# Ranked variants of a minibinder against a transcobalamin-like domain protein

The target is a transcobalamin-like C-terminal domain-containing protein from Bacillota.

Target sequence: MSIVGDEEHGTILAATEVEVEKGDSVLDLLKRITRGNKVQMEFSGAKGFAYVEGIDNLYEFDRGAESGWMYRVNGEFPSKSAGAYTVTPGDTIEWLYTLDLGKDLGAKAP

Starting binder sequence: SLPAFMEQLSFRDIAFIRSSKQGVKEIREALERAREDGSPEEIADLERRLAEVRERFEDFLRNDLGLSLESEEGQFFLDLVFN

Predicted starting complex, target first:
């Protein structure tokens, strides 16, 4: 799993392997890796609608109303919340800060 | 039901709703300042932008979420973003 912020924060966590336990969500892995690397992280909502608000003190809306955190699995942006995506061992997970609801990252915007 | 509908929302849907709520908040704060010491042109621009955010959000509710604006779910999201 990697974590890349905006231009000012840069790479917050370079690609790091995380042990996957049965039933782990993307959010479960984010909690584990941020805790293990002493990276601040905040989220809200229940498992199925969990929303990551901030990583390393970089928050949604810090760079405008369309800015925030997105996650990508094996090069694709899932529609599920991070709390609802069950990880398979070998999955490559990227947390990426967007400035424009994912358009800058090649995701479809609403 | 509203709780069941919330479980069907995609991450991108949630992100757009949160973005729209923040955009309305920012425009209203700018309007408050402009009404105190801004120009009439600035006020008109901000009111136009607010109307555009509303129109885009109503289209999102109808077209992307498939909600009637008169439905319980539609009214909930309109209230959440604009009130």

All structures and effects on binding described here are computational predictions, not measurements.

## 1. Arg12→Leu, Gly23→Thr and Asp64→Val

With Arg12→Leu and Gly23→Thr in helix 2 and Asp64→Val in helix 3, the design is a better predicted binder than the start. Val64 rests against target Pro110, which the aspartate only grazed. Leu12, like the arginine, lightly touches the target around Met70 and Pro110, and position 23 stays in marginal contact with target Ala65. Replacing charges with nonpolar groups plausibly suits the surface around Pro110, although no substitution is isolated. All three carry forward into the baseline, the best design so far.

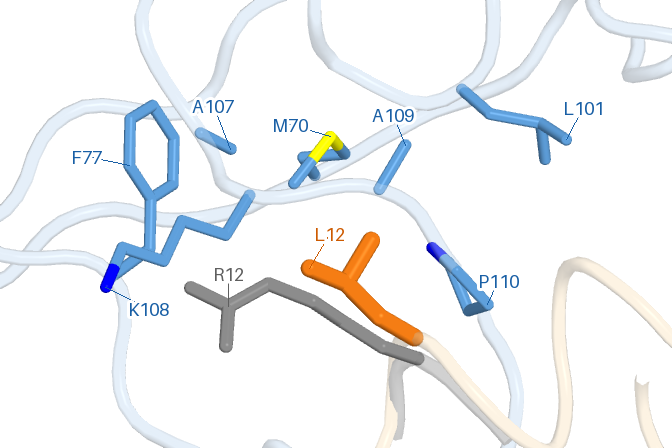
Binder Arg12→Leu near target Met70, Leu101 and Pro110, with the old side chain gray, the new one orange and target residues blue. Only one of the repeated predictions is pictured each time, with dashes for its possible hydrogen bonds; the text counts only contacts that most of the models share.

## 2. Thr23→Trp and Glu58→His

Pairing Thr23→Trp in helix 2 with Glu58→His in helix 3 is computed to be favorable. Where threonine only brushed target Ala65, the indole lies against Ala65 and Glu66 and hydrogen-bonds to the latter. Binder Arg56 also regains the salt bridge to Glu66 seen in the starting design. Position 58 makes no lasting target contact in either form, so the tryptophan is the likelier contributor. Both substitutions join the baseline.

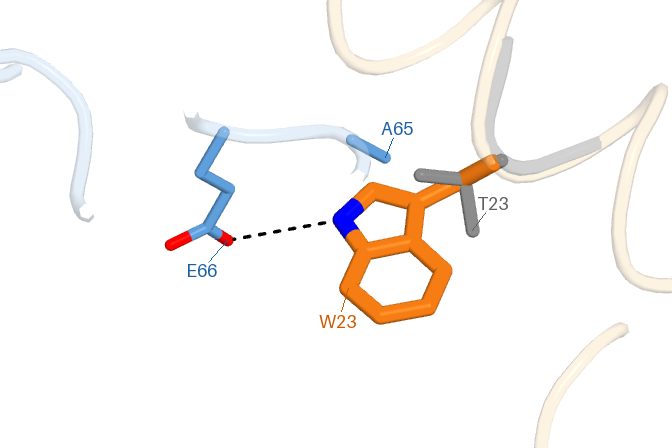
Binder Thr23→Trp beside target Ala65 and Glu66.

## 3. Ala15→Met, Ser19→Lys and Trp23→Ala

The helix 2 substitutions Ala15→Met, Ser19→Lys and Trp23→Ala come out far behind in the prediction. The variant has no reliable placement, so only the old contacts offer clues. Ser19 hydrogen-bonds to the backbone of target Ala65 and touches Leu101, while Ala15 sits near target Tyr51. Longer side chains may crowd these sites, and alanine cannot replace the indole's contact with target Glu66. The baseline stands.

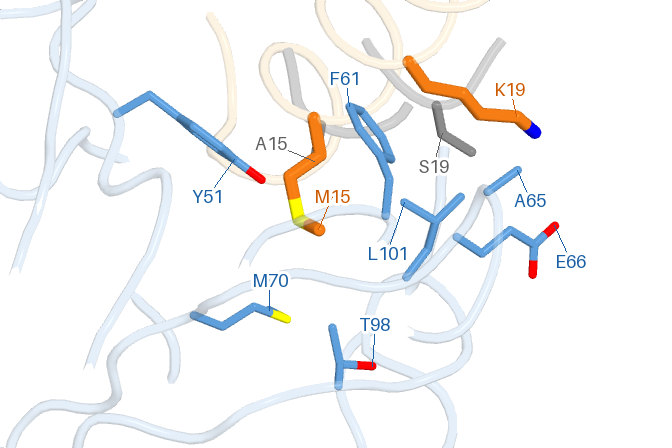
Binder Ser19→Lys and Ala15→Met among target Tyr51, Ala65, Glu66 and Leu101.

## 4. Leu9→Phe and Leu12→Glu

Leu9→Phe, in the loop before helix 2, and Leu12→Glu together give a much poorer predicted binder. In the baseline, Leu9 has no persistent target contact, whereas Leu12 nestles against target Met70 and Pro110. The variant's binding mode is uncertain, but a carboxylate would probably be costly to desolvate on that nonpolar patch. Neither substitution is kept.

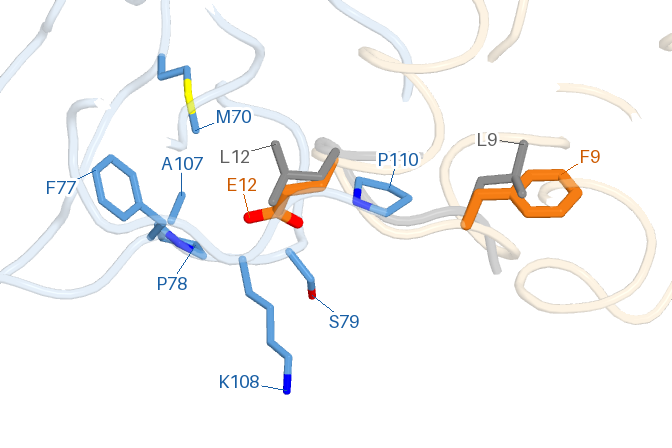
Binder Leu12→Glu and Leu9→Phe, overlaid on the baseline pose, near target Met70, Phe77, Ser79 and Pro110.

## 5. Ser10→Glu, Phe16→Leu and Phe60→Ile

The combination of Ser10→Glu, Phe16→Leu and Phe60→Ile is computed to be strongly unfavorable. Binder Phe16 in helix 2 and Phe60 in helix 3 both lie against target Pro110, and the binder's loop residue Ser10 meets target Ser79. Aromatic rings pair well with proline, so smaller aliphatic groups may cover it less well. With no dependable model of the new complex, that cannot be separated from the added charge. The baseline is unchanged.

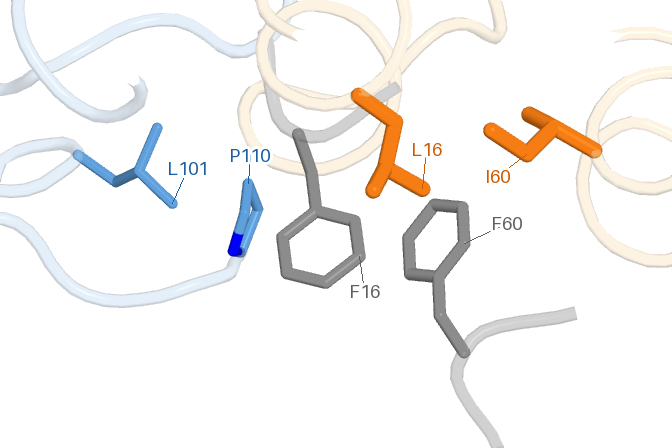
Binder Phe16→Leu and Phe60→Ile with target Leu101 and Pro110.

## 6. Phe11→Asn

On its own, Phe11→Asn at the start of helix 2 comes out ahead in the prediction. Phenylalanine contacts target Tyr51 and Met70 and forms a main-chain hydrogen bond with Ser79. Asparagine keeps Tyr51, meets target Tyr71 in place of Met70, and shifts the main-chain bond to Lys80. Binder Met6 and Ile14 also gain contact with target Phe49, suggesting that the smaller residue lets this end of the binder settle differently. Asn11 enters the baseline.

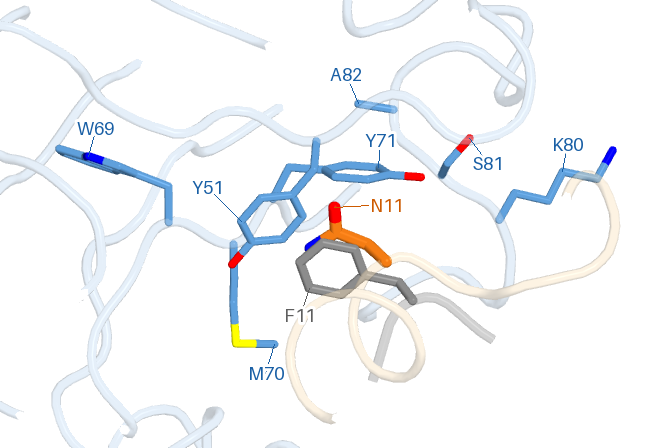
Binder Phe11→Asn among target Tyr51, Met70, Tyr71 and Lys80.

## 7. Pro3→Ser and Arg56→Glu

Introducing Pro3→Ser in helix 1 and Arg56→Glu in helix 3 yields a poorer predicted binder. Position 3 has no stable target contact before or after. The charge reversal removes the salt bridge to target Glu66, the likely main cost, and binder Phe16 loses target Leu101. New contacts from binder Leu9 to target Phe49 and Ser81, and from binder Arg18 to target Ser44, do not appear to compensate. The variant is set aside.

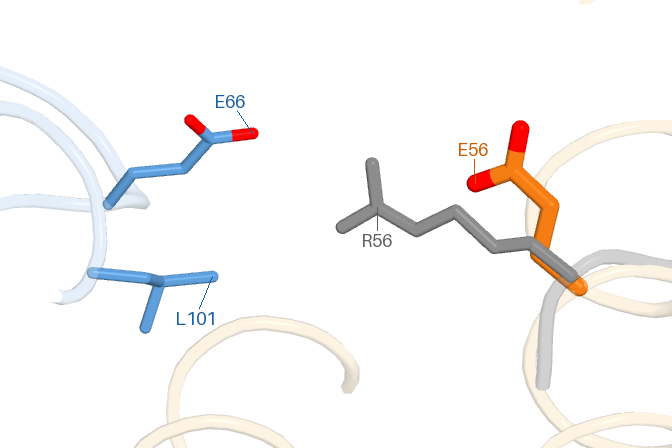
Binder Arg56→Glu with target Glu66 and Leu101.

## 8. Glu7→Arg, Asp13→Glu and Arg18→His

A variant carrying Glu7→Arg in helix 1 and Asp13→Glu and Arg18→His in helix 2 falls far behind in the prediction. It cannot be placed with confidence. Baseline Arg18 lies along target Tyr51 and forms salt bridges with Glu53 and Glu60, which a shorter, mostly neutral histidine is unlikely to sustain. Changes at Glu7, which meets target Gly48, and Asp13, which skims target Pro110, may also contribute. None is retained.

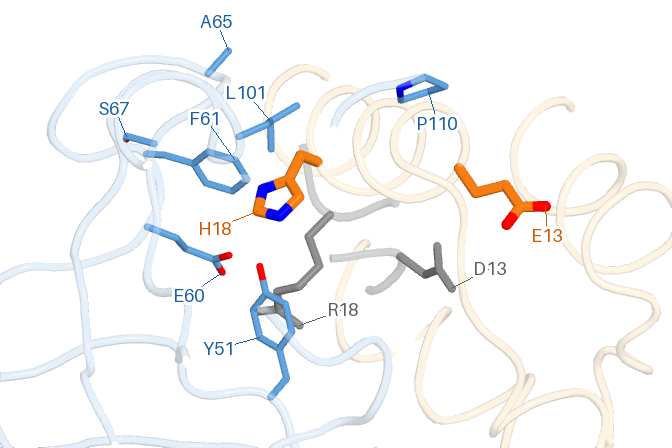
Binder Arg18→His and Asp13→Glu with target Tyr51, Glu60, Phe61 and Pro110.

## 9. Arg56→Ile

The single substitution Arg56→Ile is computed to be highly unfavorable and is not adopted. No trustworthy bound structure emerges, but a short, uncharged isoleucine cannot form the salt bridge with target Glu66, which supports a role for that ion pair. The contacts do not explain why this variant fares worse than the one with Glu56 in step 7.

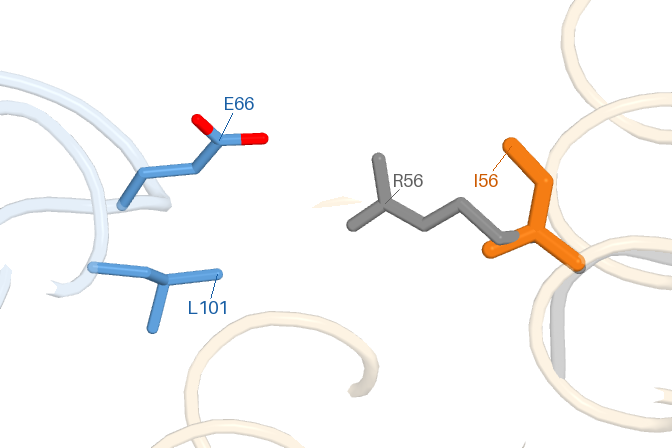
Binder Arg56→Ile, overlaid on the baseline pose, with target Glu66 and Leu101.

## 10. Leu12→Val and Arg56→Met

Leu12→Val with Arg56→Met makes a far poorer predicted binder. Its position on the target is unresolved. Baseline Leu12 spans target Met70, Leu101 and Pro110, and valine may be too short to do so. Methionine approaches arginine's length but offers no charge to target Glu66. Either loss could matter, and the baseline keeps Leu12 and Arg56.

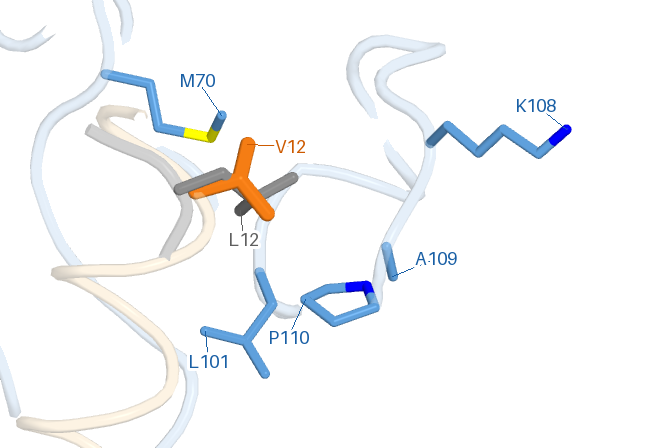
Binder Leu12→Val near target Met70, Leu101 and Pro110.

## 11. Asn11→Glu and Ile14→Met

Asn11→Glu and Ile14→Met, both in helix 2, come out about level with the baseline in the prediction. Glu11 leaves target Tyr51 and Tyr71 for the loop from Ser79 to Ser81, and its main-chain hydrogen bond moves from Lys80 to Ser79. Met14 gives up isoleucine's contacts with target Phe49 and Tyr51, and binder Met6 also loses Phe49. The loop contacts may offset the lost aromatic packing. The baseline remains as it is.

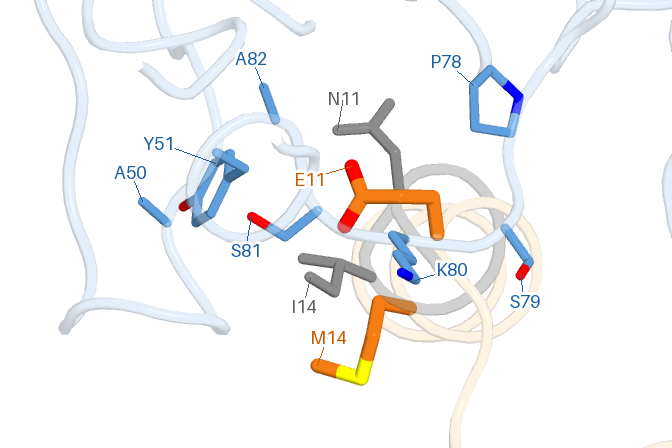
Binder Asn11→Glu and Ile14→Met with target Tyr51, Ser79, Lys80 and Ser81.

## 12. Asn11→Met and Gln22→Glu

Together, Asn11→Met and Gln22→Glu in helix 2 are computed to be very unfavorable. Met11 touches target Met70 and Tyr71 but lacks the main-chain hydrogen bond that Phe, Asn and Glu each make here. Glu22 keeps glutamine's contacts with target Phe61 and Ala65, yet adds negative charge near an acidic stretch. Either could be responsible. Elsewhere, binder Leu9 gains target Phe49 and binder Phe16 loses target Leu101. Both substitutions are dropped.

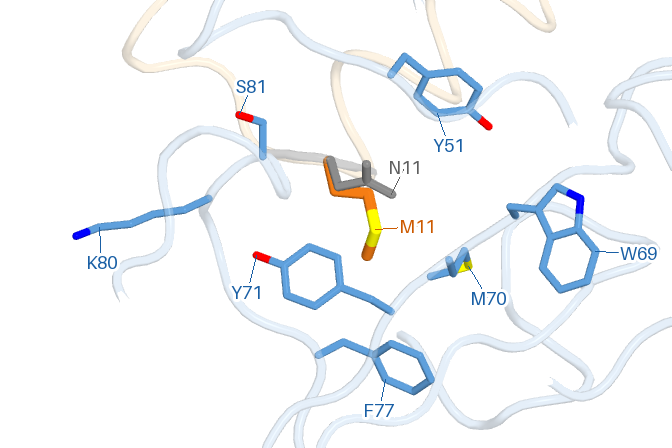
Binder Asn11→Met among target Tyr51, Met70, Tyr71 and Lys80.

## 13. Glu7→His

Glu7→His alone, in helix 1, gives a poorer predicted binder. Both side chains sit against target Gly48, so the contacts do not account for the difference. A change in charge or helix propensity is a possible cause. Glu7 stays.

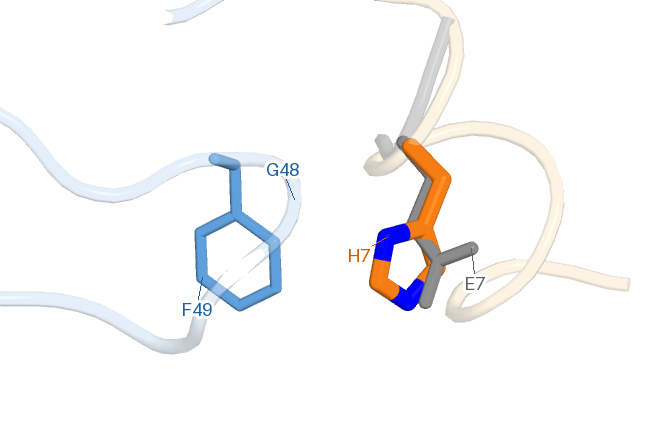
Binder Glu7→His beside target Gly48 and Phe49.

## 14. Met6→Ile and Glu26→Trp

With Met6→Ile in helix 1 and Glu26→Trp in helix 2, the design comes out behind in the prediction. Ile6 preserves the contact with target Phe49. Trp26 reaches target Phe61, Gly64 and Ala65, where glutamate only grazed Ala65, and binder Leu9 picks up target Phe49 and Ser81. However, binder Trp23 loses its packing and hydrogen bond with target Glu66, suggesting that the tryptophans compete for the same loop. The baseline holds.

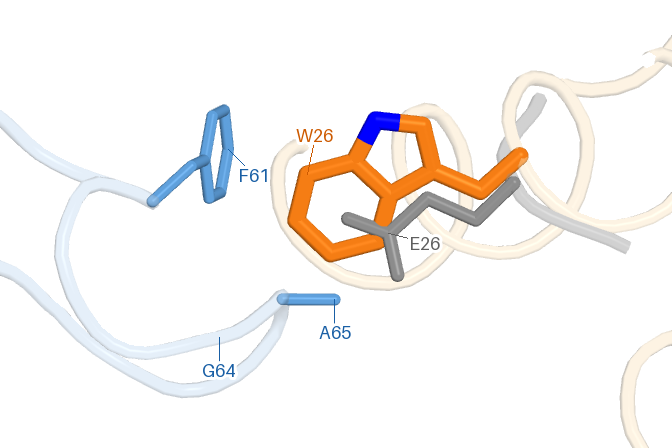
Binder Glu26→Trp with target Phe61, Gly64 and Ala65.

## 15. Leu9→Val and Phe60→Asp

The pair Leu9→Val and Phe60→Asp produces a much poorer predicted binder. Val9 gains contact with target Phe49, but Asp60 no longer engages target Pro110, and binder Phe16 loses both Leu101 and Pro110 of the target. As in step 5, removing the Phe60 ring probably disrupts the nonpolar cluster around the proline. Neither change carries forward.

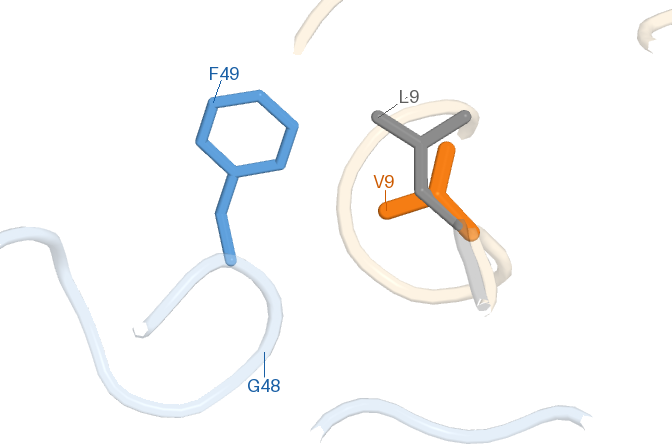
Binder Leu9→Val beside target Gly48 and Phe49.

## 16. Ile14→Met and Ala15→Thr

The adjacent substitutions Ile14→Met and Ala15→Thr are computed to be unfavorable. Met14 here retains target Phe49 and Tyr51 and adds Ser81, while Thr15 adds a hydrogen bond to Tyr51. Against this, binder Asn11 loses its main-chain bond to target Lys80, and binder Ser19 parts from target Leu101. Extra bulk may displace helix 2 enough to outweigh the local gains. The baseline is retained.

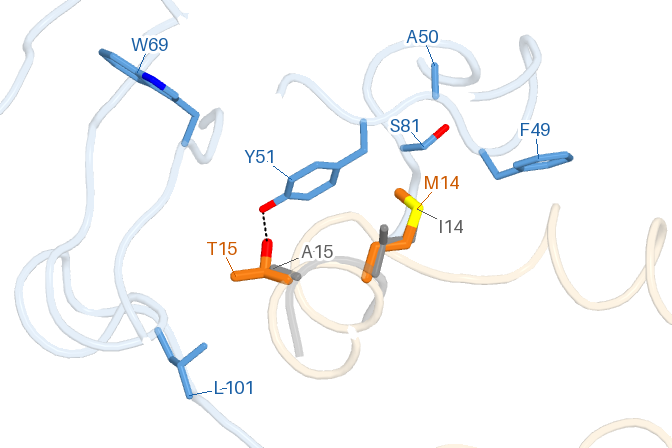
Binder Ile14→Met and Ala15→Thr with target Phe49, Tyr51, Ser81 and Leu101.

## The resulting design and the target's preferences

The best design overall is that of step 6, a far better predicted binder than the start, with a confidently modelled interface. It carries Phe11→Asn, Arg12→Leu, Gly23→Trp, Glu58→His and Asp64→Val.

Final binder sequence: SLPAFMEQLSNLDIAFIRSSKQWVKEIREALERAREDGSPEEIADLERRLAEVRERFHDFLRNVLGLSLESEEGQFFLDLVFN

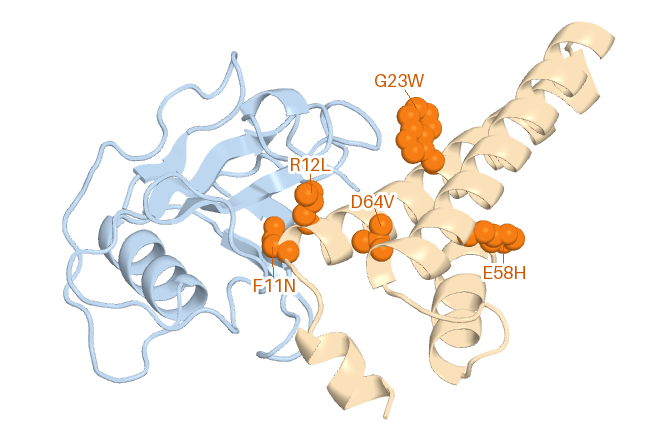
The whole final complex, with the target pale blue, the binder pale orange and side chains that differ from the start as orange spheres.

The predictions favor an interface carried by binder helix 2 and supported by helix 3. The target's nonpolar patch of Met70, Leu101 and Pro110 is best matched by aliphatic Leu12 and Val64 and aromatic Phe16 and Phe60 on the binder. Its acidic residues call for long, positive side chains: binder Arg18 for target Glu53 and Glu60, and binder Arg56 for target Glu66. Binder Trp23 and a neutral Gln22 cover the target loop around Ala65.

Near target Phe49 and Tyr51, the predictions favor nonpolar Met6 and Ile14 on the binder, with Glu7 retained. Binder position 11 does best with a polar residue, Asn or possibly Glu, that preserves a main-chain hydrogen bond to target Ser79 or Lys80. Binder positions 15 and 19 appear best kept small.

Changes to avoid in the binder are negative charge at 12, 22 or 60, loss of either interface arginine or of the rings at 16 and 60, and a second tryptophan at 26. Most of these preferences are inferred from combined substitutions, since only positions 7, 11 and 56 are varied alone.